# Mutating a minibinder against a Sphingomonas PilZ domain protein

The target is a PilZ domain-containing protein from Sphingomonas.

Target sequence: MSVRFQEPRLATELPAAMILDEGAPIEAALVNFSRHGFRLHVEGRYQAGETFRLEVAGWPRLVGRVIWSDKGRIGCLFDEPPSGKVFTAMCASATGFDRAAF

Starting minibinder sequence: SRKKTKKLIKKLLKIIKKIAKQEGLPPEKVDKIAEKVEKEMLKIVEVKDPKKWKEKAKKAFEKLAEKFGLEELLEFAYLVATGILDEIAEE

Here is the predicted structure of the unmutated complex.
């Protein structure tokens, strides 16, 4: 046995906004996502369990929950995983965004 | 419907081809990968229980990743395929 997909994620680098409650959008970068979760690069510290709206141009509004926060990075879950149709659109919109090493 | 299933599989193939071309793969290799993915997807959706589709897709795409030496590309393809399979199952 050889190739096994452990936790598939799409590596990306998309501008994003993190919106807490009714606060102003906080500038962030979406750096990967999967069917269930995502990672942001964003300044500040956030408590595990905090929910927020994730905004990416061309995506519907999504709700995330902070799982961990460390040195300008947060690991998050989608509050409700995107449907197949939404997820396919997210993948299509993320194609062609190139990280230098990718 | 069969028409919508084929349309959704075509959508998957377009996304895969776009990424493969952007990664610099030669056109004949891109076409071969797309052909193999299409064949696997058509086989998978013939399975009567849609709850089995994602596991069968995972195994098929892992095998393709091994065959072509393109683990990252075929893992991405599998990820997109899970969305496509969910769309097909909702018809």

The structures and outcomes described here are computed predictions, plausible but unverified by experiment.

Mutant 1. Glu66Ser/Val80Ile is predicted to weaken binding greatly, so the starting sequence remains the working design. In that design, Glu66 on binder helix 3 rests against target Val3, and Val80 on helix 4 against target Cys91. The mutant cannot be placed reliably on the target. Serine may be too short to reach Val3, or isoleucine's extra carbon may crowd Cys91, but the two effects cannot be separated.

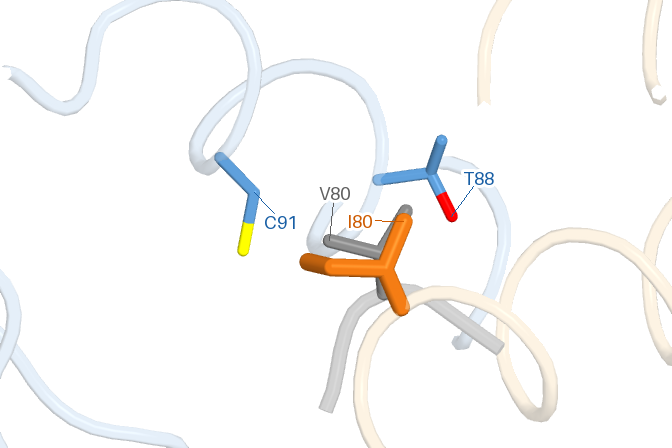
Val80Ile beside target Thr88 and Cys91, with the old side chain in gray, the new one in orange and target residues in blue. In every panel, a dashed line is a polar contact in that particular model; the text counts only contacts that most of the models share.

Mutant 2. Val37Ile/Glu71Val is a better predicted binder and becomes the working design. Position 37, on binder helix 2, has no lasting contact with the target in either form. On helix 4, Glu71 lies against target Val3, whereas Val71 only grazes Val3 and Phe5. Removing a charge beside these nonpolar residues may help. Binder helix 1 also adjusts: Ile15 moves from target Ala92 to Cys91, Lys18 hydrogen-bonds to the Ala92 backbone, and Ile19 reaches Ala94.

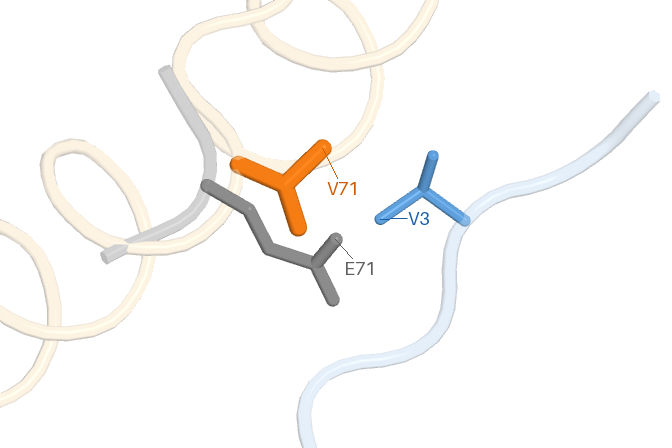
Glu71Val beside target Val3.

Mutant 3. Glu66Phe/Phe76Trp/Tyr78His underperforms badly in silico and is dropped. In the working design, Glu66 touches target Ser2 and Val3 and hydrogen-bonds to the Val3 backbone, Phe76 meets target Leu10 and Phe97, and Tyr78 leans on target Phe5. No dependable arrangement emerges for the mutant. A phenylalanine side chain cannot replace glutamate's hydrogen bonding, tryptophan needs more room, and histidine offers less nonpolar surface, so any of the three could contribute.

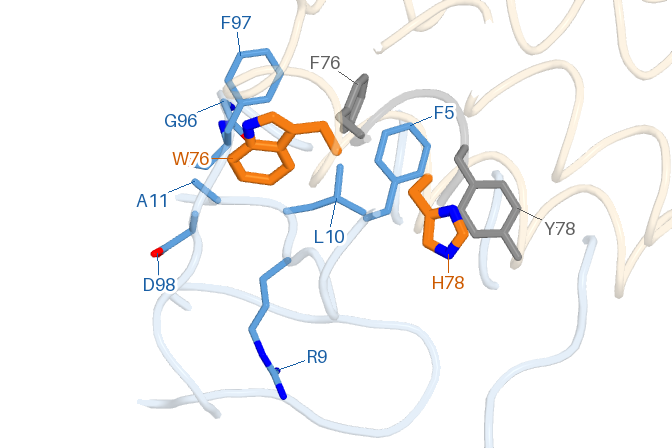
Phe76Trp/Tyr78His laid onto the earlier design's pose, near target Phe5, Leu10 and Phe97.

Mutant 4. Gly83Arg/Ile84Asp is computed to be strongly unfavorable, and neither mutation is kept. Gly83, on binder helix 4, skims target Arg35, Gly84, Phe87 and Thr88, while binder Ile84 presses on Thr88. The mutant's position on the target is uncertain. Glycine lets helices approach closely, so arginine may simply not fit, and aspartate puts a charge where a nonpolar side chain meets the target.

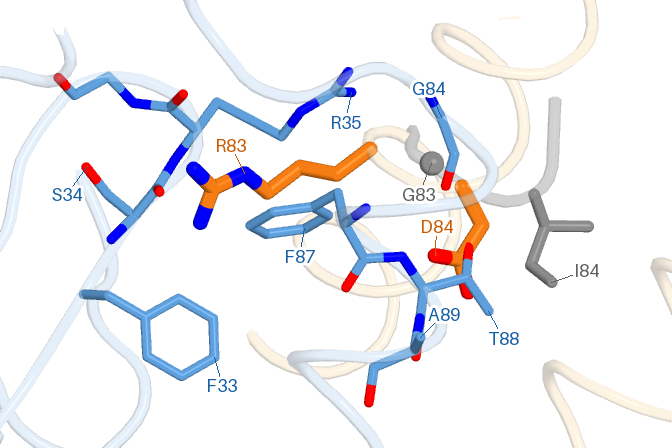
Gly83Arg/Ile84Asp superimposed on the earlier design's pose, near target Arg35, Phe87 and Thr88.

Mutant 5. Ile15Glu/Ile19Thr/Glu72Tyr is a far poorer predicted binder and is set aside. On binder helix 1, Ile15 covers target Cys91, and Ile19 covers Ala94, Thr95 and Phe97. Binder Glu72 also touches Phe97 and forms a salt bridge with target Arg99. The mutant yields no trustworthy complex, but making both isoleucines polar plausibly strips helix 1 of its hydrophobic grip.

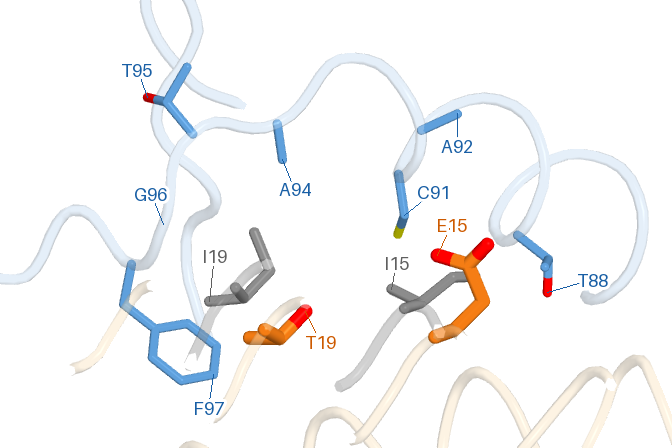
Ile15Glu/Ile19Thr with target Cys91, Ala94, Thr95 and Phe97.

Mutant 6. Lys11Arg/Glu72Asn leaves predicted binding about the same, and the working design stands. Arginine at binder position 11 lies against target Thr88, just as lysine does. Binder Asn72 keeps the contact with target Phe97 but gives up the salt bridge to Arg99. That bridge therefore seems to be worth little, as is common when water competes for both charges.

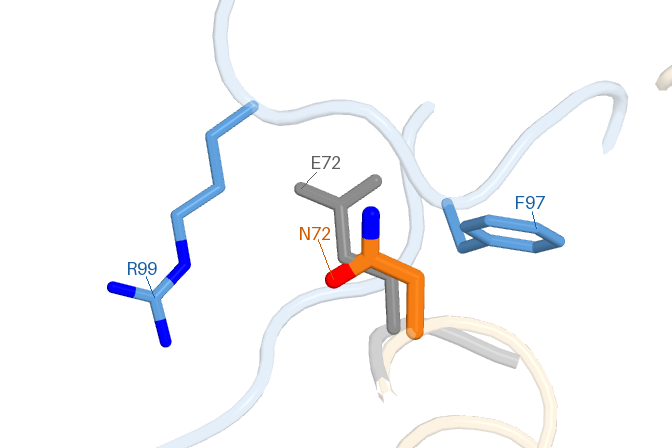
Glu72Asn beside target Phe97 and Arg99.

Mutant 7. Phe61Thr/Ile84Leu is predicted to weaken binding sharply and is discarded. Both binder positions keep their partners, 61 with target Phe5 and 84 with target Thr88. Elsewhere, binder Glu62 loses target Arg4 and its hydrogen bond to the Phe5 backbone, and binder Ile15 leaves Cys91. New contacts from binder Val71 and Glu75 to the target's first few residues apparently do not compensate. The large ring at 61 may help position this end of the target, although leucine's different branching could also matter.

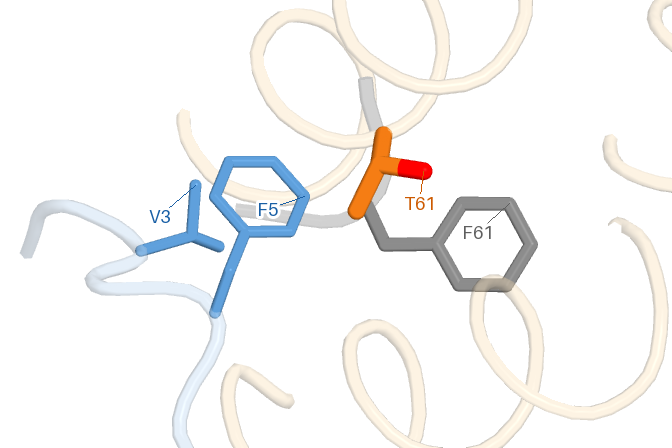
Phe61Thr next to target Val3 and Phe5.

Mutant 8. With Glu62Gly/Leu73Val/Glu75Tyr, the binder underperforms by a wide margin in silico, so nothing carries forward. Binder Glu62 normally runs along target Val3, Arg4 and Phe5, and Leu73 meets target Phe97. Binder Glu75 touches Phe5 and Pro8, hydrogen-bonds to the Gln6 backbone and pairs with Arg99. The mutant has no well-defined placement. Glycine removes the side chain at 62 and may loosen helix 3, while a rigid tyrosine may fit poorly where flexible glutamate lies.

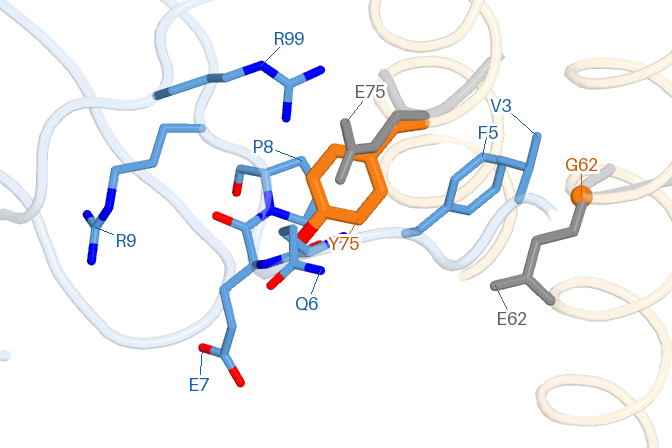
Glu62Gly/Glu75Tyr laid onto the earlier design's pose, with target Val3, Phe5, Gln6, Pro8 and Arg99.

Mutant 9. Lys10Asn/Gln22Lys/Phe76Gln is predicted to strengthen binding greatly, and all three mutations enter the working design. Binder position 10 makes no stable target contact, and position 22 only brushes the region around target Thr95, before and after. Gln76 retains phenylalanine's contacts with target Leu10 and Phe97 and adds a hydrogen bond to the Arg9 backbone. An amide that satisfies a backbone polar group is the likeliest explanation, though it is not tested alone. Meanwhile, binder Ile15 regains target Ala92 and binder Glu87 loses target Gly84.

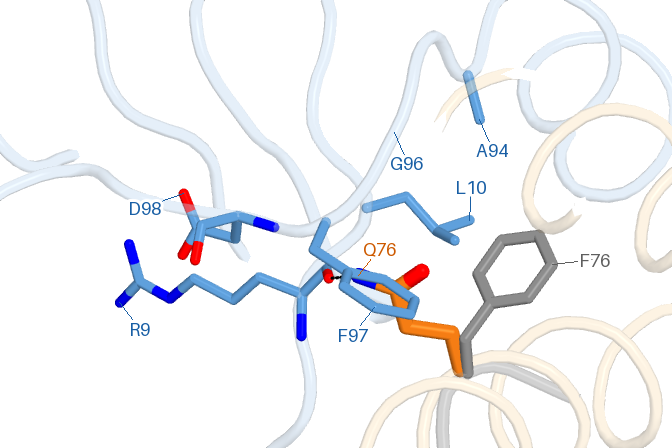
Phe76Gln among target Arg9, Leu10 and Phe97.

Mutant 10. Glu66Asp/Glu72Gln is computed to be roughly neutral and is not adopted. Although shorter, binder Asp66 preserves the contacts with target Ser2 and Val3, including the backbone hydrogen bond. Binder Gln72 sits against target Phe97 as glutamate does, again suggesting that position 72 does not need a negative charge.

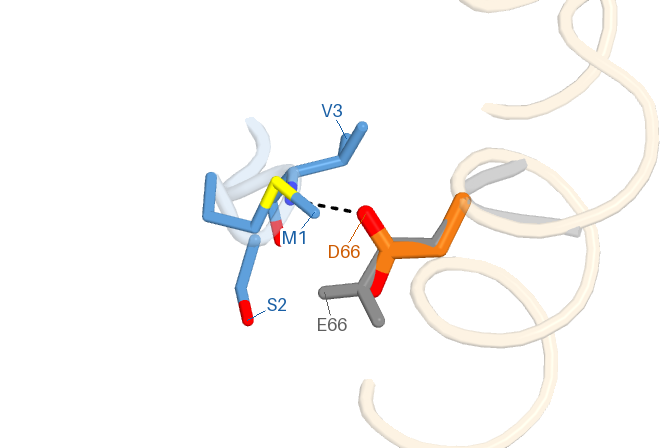
Glu66Asp beside target Met1, Ser2 and Val3.

Mutant 11. Glu72Asp/Tyr78Asn/Leu79Gly gives a much poorer predicted binder, leaving the working design unchanged. Binder Leu79 nestles among target Pro8, Arg9, Leu10, Arg35 and Phe87, linking separate stretches of the chain, whereas glycine only just reaches Pro8 and Phe87. The resulting gap is probably the main cost. However, binder Asp72 also loses target Phe97, and Asn78, though touching target Phe5 and Pro8, has no ring to offer them.

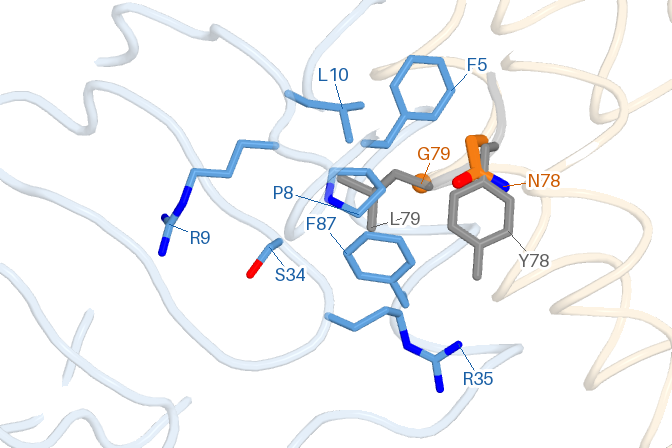
Tyr78Asn/Leu79Gly with target Phe5, Pro8, Leu10, Arg35 and Phe87.

Mutant 12. Glu75Lys/Ile84Val outperforms the working design in silico and replaces it. Despite the reversed charge, binder Lys75 keeps the contacts with target Phe5 and Pro8 and a hydrogen bond to the Gln6 backbone, so a long, flexible polar chain may be what this site needs. Binder Val84 still touches target Thr88 and now hydrogen-bonds to it through its own backbone. The smaller residue may let the helices settle closer, but either mutation could supply the gain.

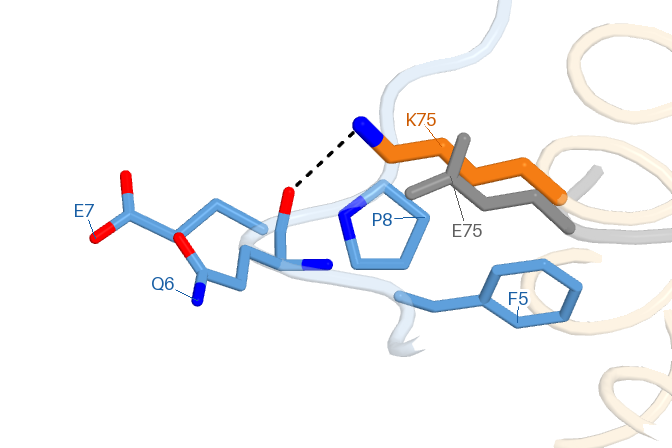
Glu75Lys alongside target Phe5, Gln6, Glu7 and Pro8.

Mutant 13. Ile15Ala/Gly83Trp is computed to be highly unfavorable and is not retained. In the working design, Ile15 spans target Cys91, Ala92 and Thr95, and the Gly83 backbone hydrogen-bonds to target Thr88. No convincing bound structure is found for the mutant. Alanine would shrink the hydrophobic patch, while tryptophan, like arginine before it, probably wedges binder helix 4 away from the target helix.

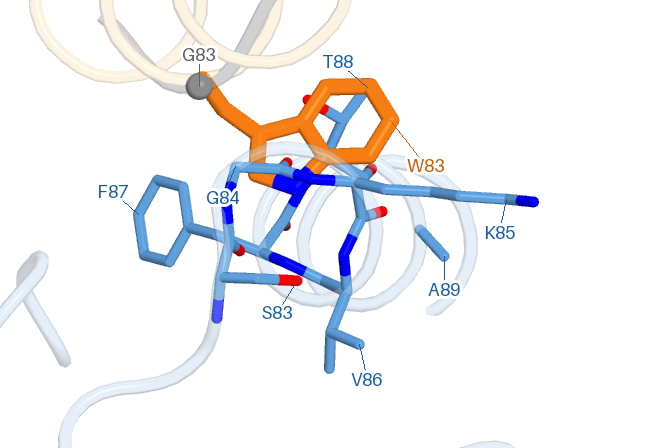
Gly83Trp superimposed on the earlier design's pose, near target Gly84, Phe87 and Thr88.

Mutant 14. Lys11Glu/Gln76Asp performs on a par with the working design in silico and is passed over. Binder residue 11 trades target Thr88 for Phe97, Arg99 and Phe102, forming a salt bridge with Arg99. Binder Asp76 still touches target Leu10 but lacks glutamine's backbone hydrogen bond, which in the working design now goes to target Ala11. Binder Leu79 also loses target Arg35. The gains and losses may cancel, or each may be small.

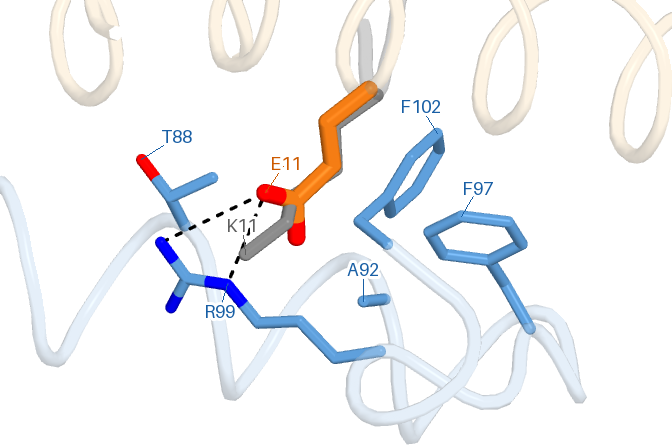
Lys11Glu with target Thr88, Phe97, Arg99 and Phe102.

Mutant 15. Lys18Thr/Tyr78Val/Glu87Tyr is predicted to weaken binding and is left behind. Binder Thr18 falls short of target Thr95, which lysine reaches. Val78 keeps target Phe5 but loses Pro8, and binder Phe61 parts from Phe5 as Leu74 meets it. Binder Tyr87 adds target Gly84 and Thr88 to the existing Lys85 contact, and binder Glu90 hydrogen-bonds to the Gly84 backbone. These additions at the end of helix 4 seem not to repay the losses.

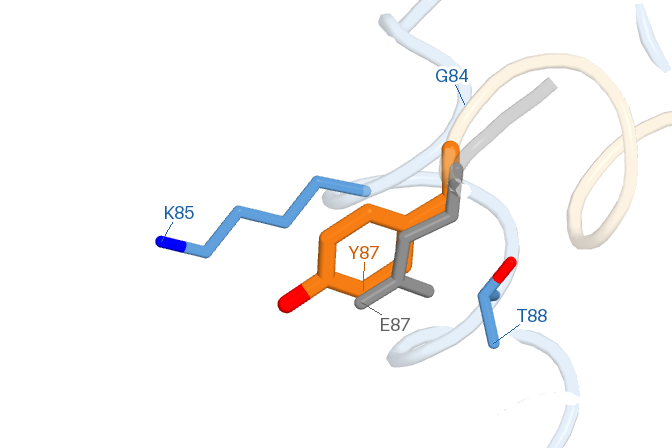
Glu87Tyr beside target Gly84, Lys85 and Thr88.

Mutant 16. Ile15Lys/Phe61Met/Tyr78Ile underperforms severely in silico and is dropped. Lysine brings a charge to the patch of target Cys91, Ala92 and Thr95 that Ile15 covers. The other mutations remove both binder rings that flank target Phe5. With the mutant's placement unresolved, the cause is uncertain, but burying a charge and losing aromatic packing are both plausible penalties.

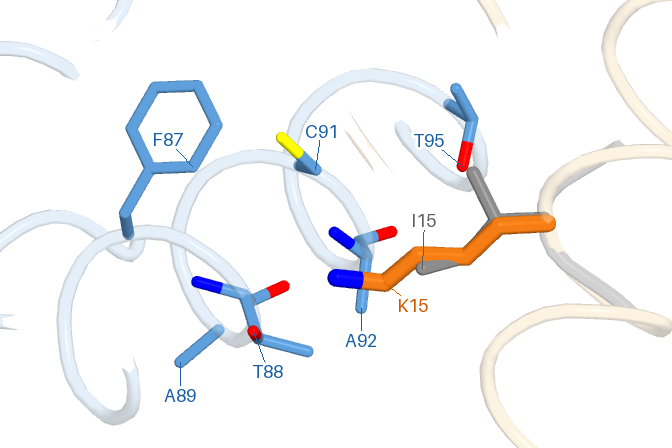
Ile15Lys laid onto the earlier design's pose, near target Cys91, Ala92 and Thr95.

Mutant 17. Val71Phe/Val80Met is a far poorer predicted binder, and the working design holds. Binder Phe71 makes fuller contact with target Val3 than valine does, and Met80 still meets target Cys91. However, the backbones of binder Gly83 and Val84 both lose their hydrogen bonds to target Thr88. Extra bulk at 80 may pry the helices apart, which would also fit the result with isoleucine there, although neither substitution appears alone.

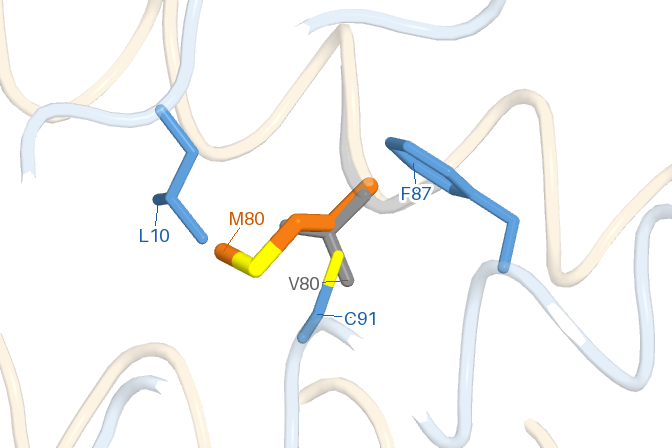
Val80Met among target Leu10, Phe87 and Cys91.

The best design overall is mutant 12, a far better predicted binder than the starting sequence. It carries Lys10Asn/Gln22Lys/Val37Ile/Glu71Val/Glu75Lys/Phe76Gln/Ile84Val, and its interface is modelled with confidence.

Final sequence: SRKKTKKLINKLLKIIKKIAKKEGLPPEKVDKIAEKIEKEMLKIVEVKDPKKWKEKAKKAFEKLAEKFGLVELLKQAYLVATGVLDEIAEE

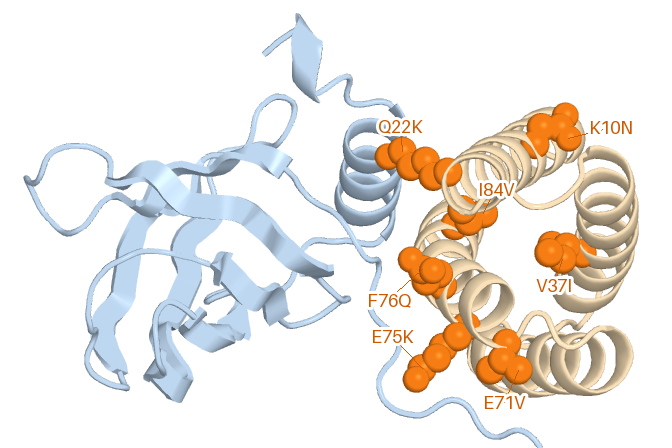
The whole final complex, with the target in pale blue, the binder in pale orange and side chains that differ from the start as orange spheres.

The predictions favor a binder that holds both the target's N-terminal loop and its helix around Thr88 and Cys91, though preferences at single positions are inferred from combined mutations. Along the loop, they favor aromatic rings at binder positions 61 and 78 against target Phe5, and leucine at 79 reaching Pro8, Leu10 and Phe87. Polar side chains that both pack and hydrogen-bond to the target backbone complete this face: Glu62, glutamate or aspartate at 66, Lys75 and Gln76. Aspartate at 76 is tolerated alongside Lys11Glu.

Against the target helix, the predictions favor hydrophobic binder residues at 15 and 19, and compact Val80, Gly83 and Val84, which appear to let the binder backbone reach target Thr88. Binder Thr82 and Asp86 engage target Arg35 through hydrogen bonds and a salt bridge, but their importance is untested. Binder positions 11 and 72 accept several polar residues. The changes to avoid are added bulk at 80 or 83, charge at 15 or 84, loss of the large rings at 61 and 78, and glycine at 62 or 79.